# Shaping an antibody against a LytR/AlgR family regulator

Our target, from an Arcicella LytR/AlgR family response regulator transcription factor: MKNQKDSEREIVNVGVDKIEVSDIVMLQATINYTIIYMNNGKQYLSAKTIKSYETLCKKESFLRIHRSYIINSEYLTDYSFVNSYVILSNTMKASISRRCRNQFKMYYVQRKKRMATQK

Our starting antibody Fv, with its heavy and light variable domains: VH: QVQLVQSGAEVKETGESLNISCKVSGNSLTSYWISWVRQMPGNGLEWMGRIDPSDSETNYRPSFQGHVTISADKSTSTAYLQWRSLKASDTAMYYCARQPGGDILPIDSLRSFDIWGQGTMVTVSS VL: EIVMTQSPLTLPVTPGAPASISCRSSQSIPEIGGYIFVDWYLQKPGQSPQLLIYLVSKRYSGVPDRFSGSGSGTDFTLKISRVEAEDVGVYYCMQSHSGFDFGQGTRLEIK

Here is the predicted structure of the unmutated complex.
Amino acid sequence: MKNQKDSEREIVNVGVDKIEVSDIVMLQATINYTIIYMNNGKQYLSAKTIKSYETLCKKESFLRIHRSYIINSEYLTDYSFVNSYVILSNTMKASISRRCRNQFKMYYVQRKKRMATQK
Amino acid sequence: QVQLVQSGAEVKETGESLNISCKVSGNSLTSYWISWVRQMPGNGLEWMGRIDPSDSETNYRPSFQGHVTISADKSTSTAYLQWRSLKASDTAMYYCARQPGGDILPIDSLRSFDIWGQGTMVTVSS
Amino acid sequence: EIVMTQSPLTLPVTPGAPASISCRSSQSIPEIGGYIFVDWYLQKPGQSPQLLIYLVSKRYSGVPDRFSGSGSGTDFTLKISRVEAEDVGVYYCMQSHSGFDFGQGTRLEIK
Repeated sequence: MKNQKDSEREIVNVGVDKIEVSDIVMLQATINYTIIYMNNGKQYLSAKTIKSYETLCKKESFLRIHRSYIINSEYLTDYSFVNSYVILSNTMKASISRRCRNQFKMYYVQRKKRMATQK
Repeated sequence: QVQLVQSGAEVKETGESLNISCKVSGNSLTSYWISWVRQMPGNGLEWMGRIDPSDSETNYRPSFQGHVTISADKSTSTAYLQWRSLKASDTAMYYCARQPGGDILPIDSLRSFDIWGQGTMVTVSS
Repeated sequence: EIVMTQSPLTLPVTPGAPASISCRSSQSIPEIGGYIFVDWYLQKPGQSPQLLIYLVSKRYSGVPDRFSGSGSGTDFTLKISRVEAEDVGVYYCMQSHSGFDFGQGTRLEIK
């Protein structure tokens, strides 16, 4: 059983700012950049491709759900089975790719069960 | 102060190889991209491609893919633009330009080409 | 590839007069995080290009406040409120959302 406590303490310095990995809501690929959306509404970017950030998905909460999206499931607020997207706490909608649909559906069912037993 | 210093002007014949350089000095950024921009005589600017010297990741405009090679030497902070076989149509001014990148930065701090080299004139005779 | 089309291509201006340069993109440039990735550059005679405006409207360090930029979608504008002799050169817009594409340039001349 992996301990997620260590991943929540990761900090990345951005000039005078510090970014905790656990505060990342989602990453979005644009053609030239990867946009990083924070829980406090701040936005950062990197000229590296979103693929270079797939190492985040080794953490249980981070999921690559589309060629354009990595999400942090800790900030997941809604999921549409019919239209294959999620909504994050920053109100952004992220599409789920065809390849990820079944895997995410199973993940979401297990997540709902886990959250129901923890209440 | 950050400076991009390019190698000197070149006069070449078609079919010859060429390697021109762009050395970055005084750079405080831990990661950046170096782009190459072509300006043919009497014409505007055209982005050719870029490299991140820290890991040699490259991006090319599709029309230049396979026609030139962009490389870098991290230990000397130098980027290169290379031709295996020059054409008369390669006659142009070539600029290198720094782009902040590789590092994560606030989105409102993005500046594409903030520092430019002095240019390298390449003349290719038929 | 996005085609950036500037007008006019040549802009003669009386010293002290305003100038306006238009840049139209072949497709809409999206807003990402509240920002649009369009820059303006100036190439003075015999010099390398220099950054003037980034993110549509932000002036680069050392650029006089007589320069301003605006626009969205497919339409972008650079304005110079009072043209000075040192403003002579070729102005380029550039989009950096998808690749890097420069406009063909607008030559500003003092008449």

Let's look at the site, numbering sequentially along each chain rather than by an antibody convention. Heavy CDR3 pairs its backbone with a target strand at Gln43 and Leu45. Acidic residues in heavy CDR2 meet target Lys48, while the light chain holds the target loop from Thr30 to Tyr33.

Every structure and outcome here comes from computed predictions of the interface, with no affinity measured. Each design makes one substitution in the incumbent, the best design so far, and only improvements are carried forward.

## 1. Heavy L105D

Heavy Leu105, in CDR3, lies against target Leu45, and their backbones hydrogen-bond. The L105D variant is predicted to bind less strongly than the incumbent. No reliable pose emerges, but a charge is probably unwelcome beside that nonpolar side chain.

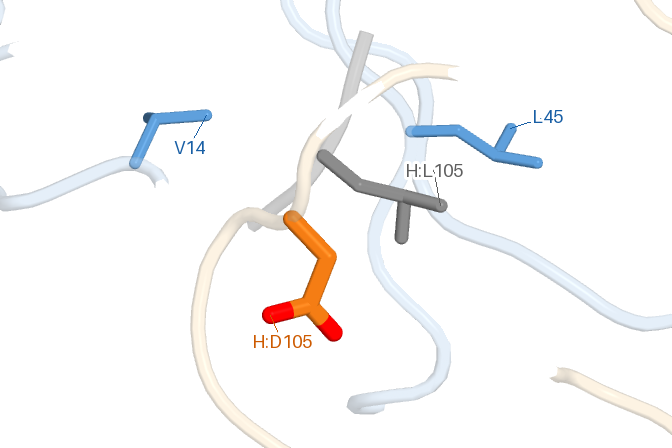
Heavy L105D, with the old side chain gray, the new one orange, and target Val14 and Leu45 blue. Throughout, dashed lines are the polar contacts of just the one model drawn; the text follows the consensus of the predictions, so the two can differ.

## 2. Heavy I107R

Heavy Ile107 pairs backbones with target Gln43 and rests on Gln43 and Leu45. In the I107R variant, the modelled association is weaker. Arginine hydrogen-bonds to Gln43, but the backbone pairing and packing disappear, and heavy Pro106 leaves target Tyr44. New polar contacts apparently cannot repay those losses.

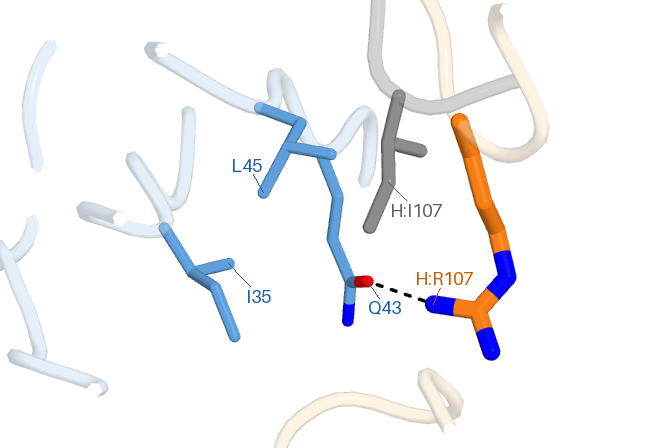
Heavy I107R with target Ile35, Gln43 and Leu45.

## 3. Heavy G101F

Heavy Gly101, early in CDR3, just grazes target Ala47. With G101F in place, predicted binding falls. The pose is uncertain; perhaps the ring lacks room, or the loop needs glycine's flexibility.

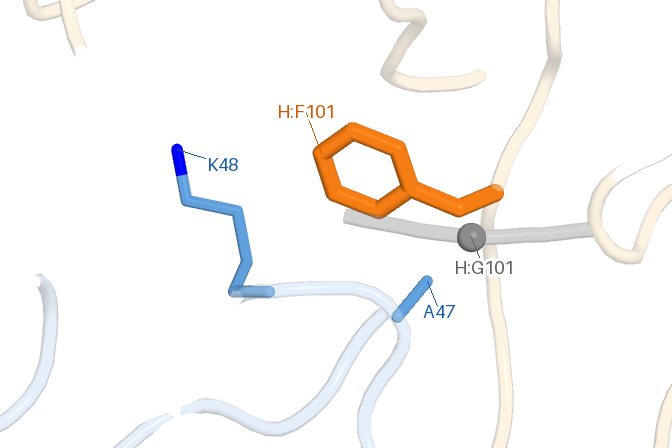
Heavy G101F with target Ala47 and Lys48.

## 4. Light F100D

Over in light CDR3, Phe100 leans on target Asn32. The F100D variant is expected to bind about as strongly as the incumbent. Aspartate makes no lasting contact, heavy Glu57 loses its salt bridge to target Lys48, and heavy Ile104 gains target Ser46. The phenyl ring seems to contribute little.

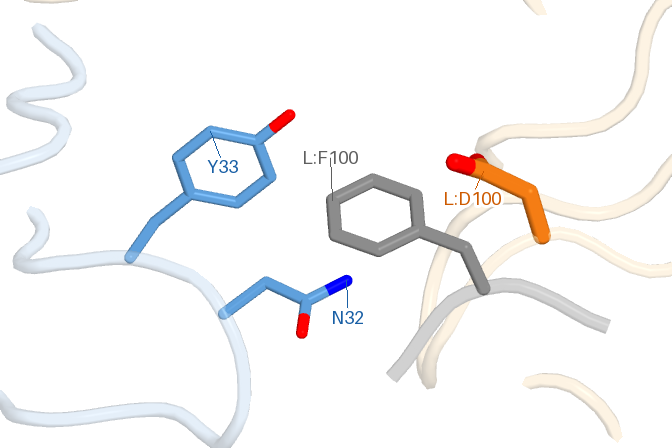
Light F100D with target Asn32 and Tyr33.

## 5. Heavy L110G

Heavy Leu110, in CDR3, sits against target Tyr33 and Leu45. In the L110G variant, the computed interaction is about as strong as before. Both contacts vanish, suggesting that a residue can touch the target without being essential.

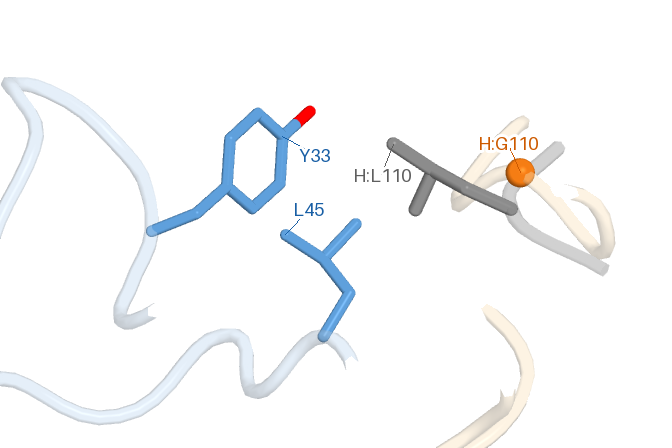
Heavy L110G with target Tyr33 and Leu45.

## 6. Heavy P106V

Heavy Pro106 nestles against target Val14 and Tyr44. With P106V in place, predicted binding falls sharply, and there is no dependable pose. Valine is also nonpolar, so the likely loss is proline's ring, which may shape CDR3 for strand pairing.

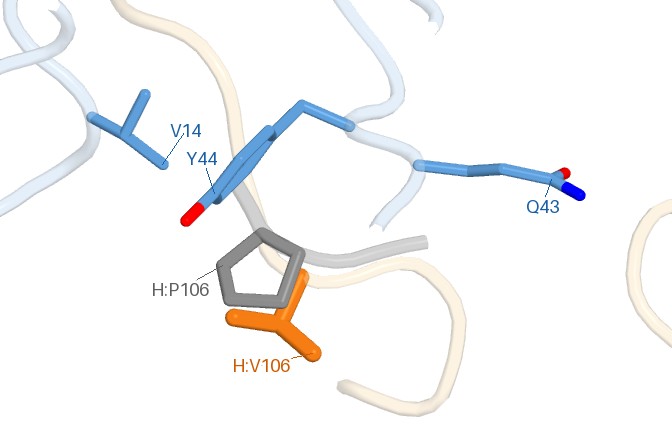
Heavy P106V with target Val14, Gln43 and Tyr44.

## 7. Heavy L105P

We return to heavy Leu105, the backbone partner of target Leu45. The L105P variant is predicted to bind far less strongly than the incumbent. We have no trustworthy pose, but proline lacks an amide hydrogen and restricts the backbone, which would plausibly break the pairing.

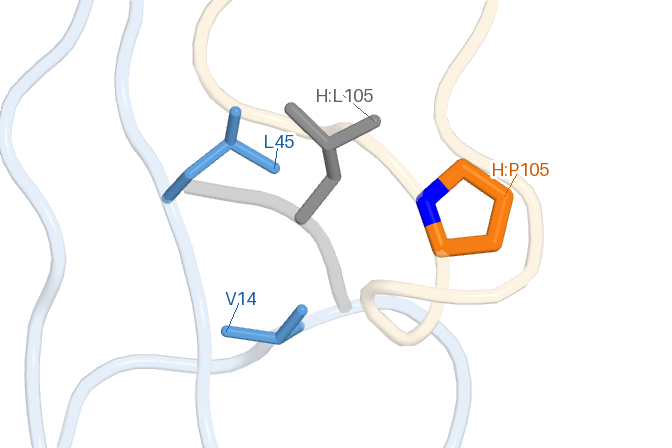
Heavy L105P laid onto the earlier design's pose, with target Val14 and Leu45.

## 8. Heavy W33M

Heavy Trp33, in CDR1, presses on target Ala47. In the W33M variant, the modelled association is stronger, and this becomes our incumbent. Methionine keeps the Ala47 contact, although heavy Glu57 loses its salt bridge to target Lys48. A slimmer, flexible side chain may fit more easily, but the contacts alone don't explain the gain.

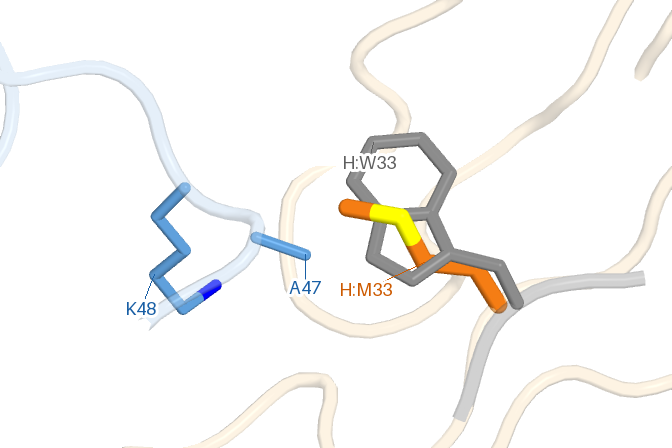
Heavy W33M with target Ala47 and Lys48.

## 9. Light S98D

Light Ser98, in CDR3, touches target Ile31. With S98D in place, predicted binding falls. Aspartate still reaches Ile31, but light Ser96 loses a backbone hydrogen bond to target Tyr33. Charge beside a hydrophobic residue may unsettle the loop.

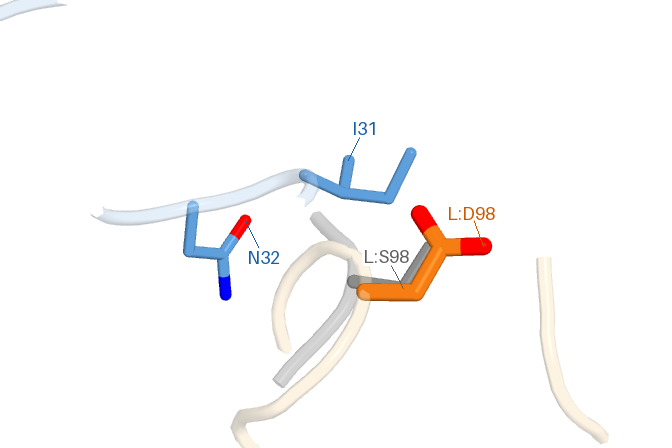
Light S98D with target Ile31 and Asn32.

## 10. Heavy I104A

In the incumbent, heavy Ile104 of CDR3 contacts target Val14, Ile36, Tyr44 and Tyr53. The I104A variant is expected to bind about equally well. Alanine instead touches target Ser46 and pairs backbones with target Gly15. Heavy Thr30, Gly101 and Leu110 also gain contacts, so rearrangement may offset the lost packing.

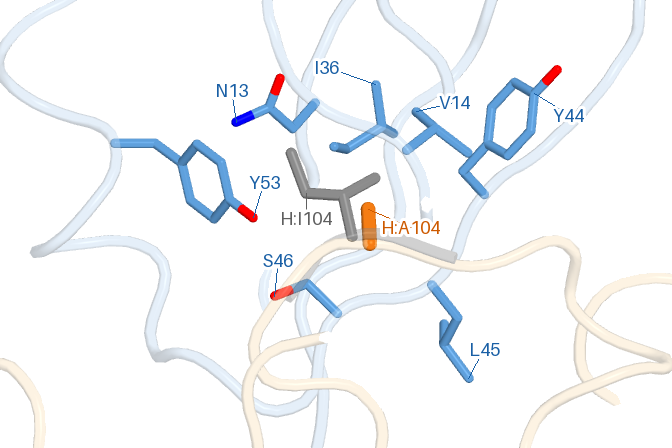
Heavy I104A with target residues including Val14, Ile36, Tyr44, Ser46 and Tyr53.

## 11. Light F100W

Light Phe100 now only brushes target Asn32. In the F100W variant, the computed interaction is stronger, so we keep it alongside heavy W33M. Tryptophan settles against Asn32, heavy Gly101 pairs backbones with target Ala47, and heavy Leu105 and Leu110 close on target Leu45, though light Phe37 and Ser96 lose contacts. Since aspartate is tolerated here, the larger ring probably adds support that phenylalanine scarcely supplies.

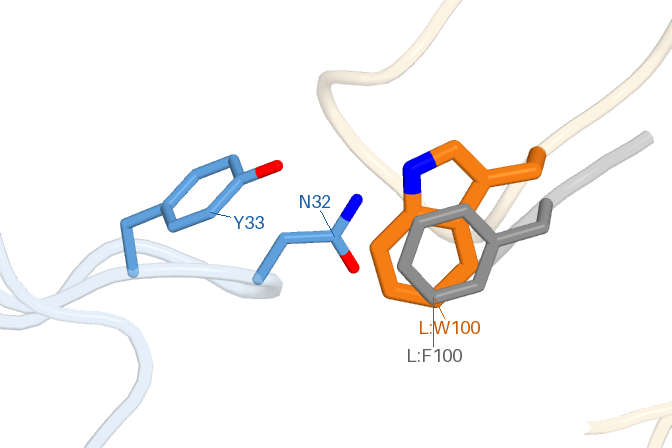
Light F100W with target Asn32 and Tyr33.

## 12. Heavy T30I

Heavy Thr30, in CDR1, has no persistent target contact. With T30I in place, predicted binding falls. Isoleucine makes none either. Heavy Asp55 gains a salt bridge to target Lys48 while heavy Gly101 loses its bond to target Ala47, suggesting an indirect effect on the loops.

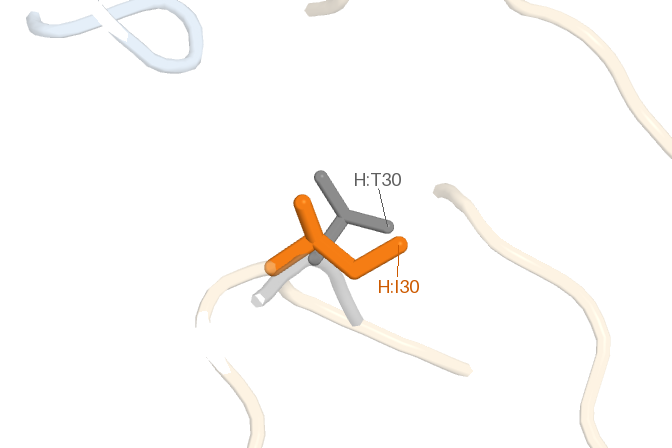
Heavy T30I, with no target residue near enough to draw.

## 13. Heavy S54D

Heavy Ser54, in CDR2, has no stable hold on the target in this incumbent. The S54D variant is predicted to bind less strongly. Aspartate finds no partner; heavy Asp55 gains a bridge to target Lys48, but heavy Leu105 loses its packing against target Leu45. Extra charge may disturb an already acidic loop.

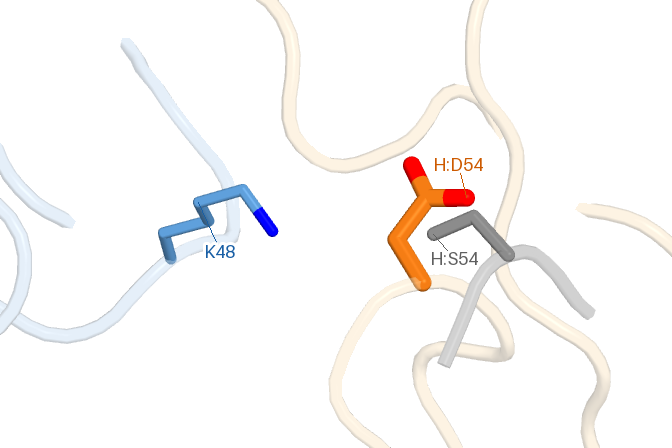
Heavy S54D with target Lys48.

## 14. Heavy L105I

Heavy Leu105 currently meets target Leu45 through both backbone and side chain. In the L105I variant, the modelled association is stronger, and the substitution joins the incumbent. The contacts are unchanged, so we must infer a reason. Unlike aspartate or proline, isoleucine keeps both the nonpolar surface and the amide hydrogen, and its beta branching favors a strand conformation.

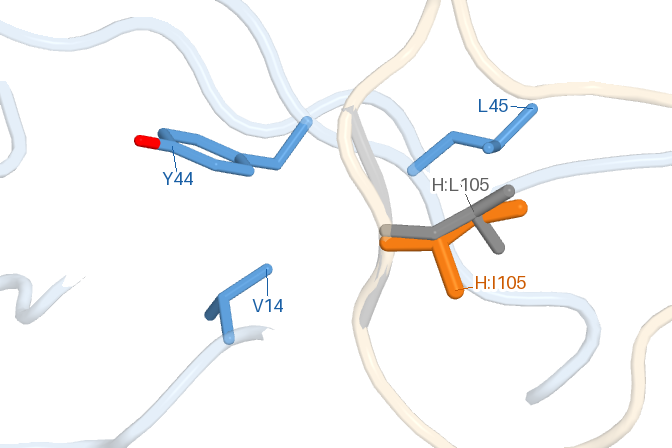
Heavy L105I with target Val14, Tyr44 and Leu45.

## 15. Light H97T

Light His97, in CDR3, hydrogen-bonds through its backbone to target Asn32. With H97T in place, predicted binding falls steeply. Threonine loses that bond and only skims Asn32. The histidine side chain likely helps position the backbone.

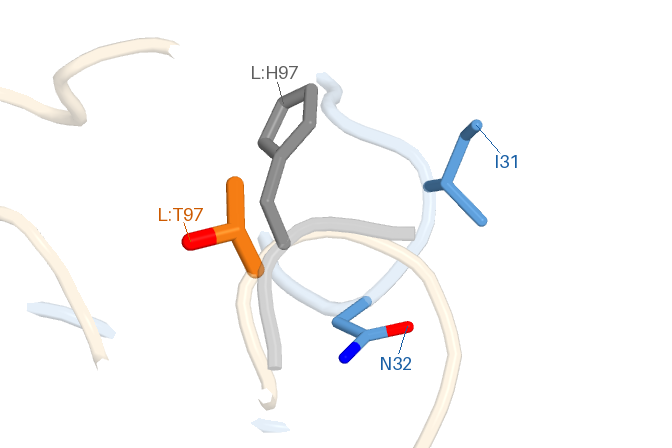
Light H97T with target Ile31 and Asn32.

## 16. Heavy D103L

Heavy Asp103, in CDR3, makes glancing contact with target Leu45 and Ser46. The D103L variant is expected to bind less strongly than the incumbent. Leucine's contact is just as faint. Light Phe37 gains target Leu45, but heavy Gly101 and Gly102 lose their hydrogen bonds to target Ala47 and Ser46, so aspartate may organize this stretch.

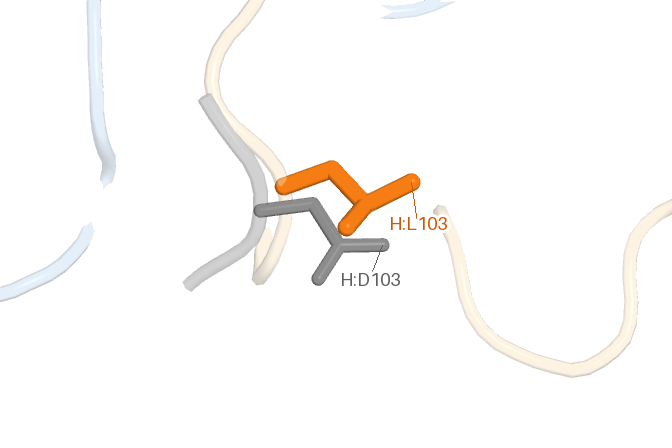
Heavy D103L, with no target residue close enough to show.

## 17. Heavy P53L

Heavy Pro53, in CDR2, makes no sustained target contact. In the P53L variant, the computed interaction is about as strong as in the incumbent. Leucine also stays clear, which probably explains the tolerance.

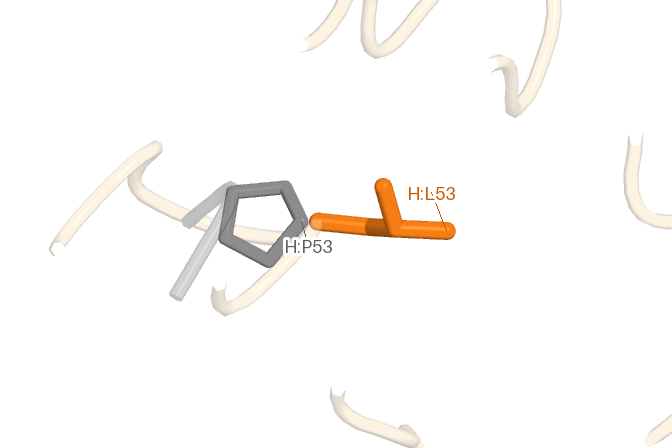
Heavy P53L, with no target residue within drawing range.

## What this target wants

Our best design carries heavy W33M, light F100W and heavy L105I. Its interface is confidently modelled, and it is predicted to bind far better than the start.

Here is its sequence: VH: QVQLVQSGAEVKETGESLNISCKVSGNSLTSYMISWVRQMPGNGLEWMGRIDPSDSETNYRPSFQGHVTISADKSTSTAYLQWRSLKASDTAMYYCARQPGGDIIPIDSLRSFDIWGQGTMVTVSS VL: EIVMTQSPLTLPVTPGAPASISCRSSQSIPEIGGYIFVDWYLQKPGQSPQLLIYLVSKRYSGVPDRFSGSGSGTDFTLKISRVEAEDVGVYYCMQSHSGWDFGQGTRLEIK

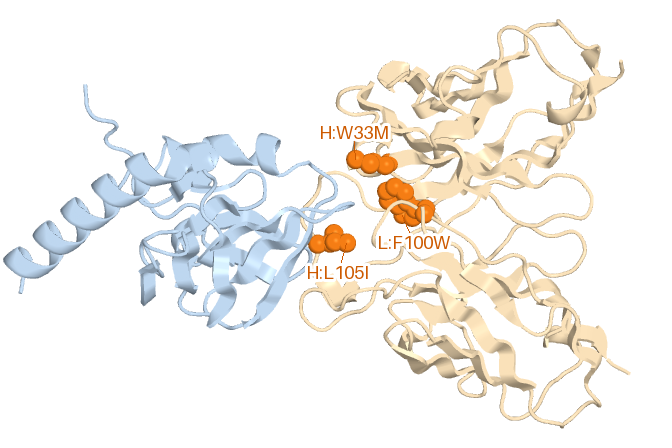
The whole final complex, with the target pale blue, the binder pale orange and the substituted side chains as orange spheres.

The predictions favor a heavy CDR3 whose backbone hydrogen-bonds along the target from Gln43 to Ala47. That means a branched, nonpolar Ile105, a rigid Pro106 and a hydrophobic Ile107, with Gly101 and Asp103 apparently shaping the same heavy loop. Heavy Ile104 and Leu110 each tolerate trimming.

Around target Asn32, they favor a light CDR3 that keeps its backbone hydrogen bonds, with His97, a small neutral Ser98 and a large aromatic Trp100. Flexible heavy Met33 suits target Ala47, while heavy Asp52, Ser54 and Asp55 engage target Lys48 in the final model.

They disfavor charge against nonpolar target residues, as with aspartate at heavy 105 or light 98 and arginine at heavy 107, and also extra acid at heavy 54 or isoleucine at heavy 30. Above all, they warn against substitutions likely to disturb the backbone where it meets the target.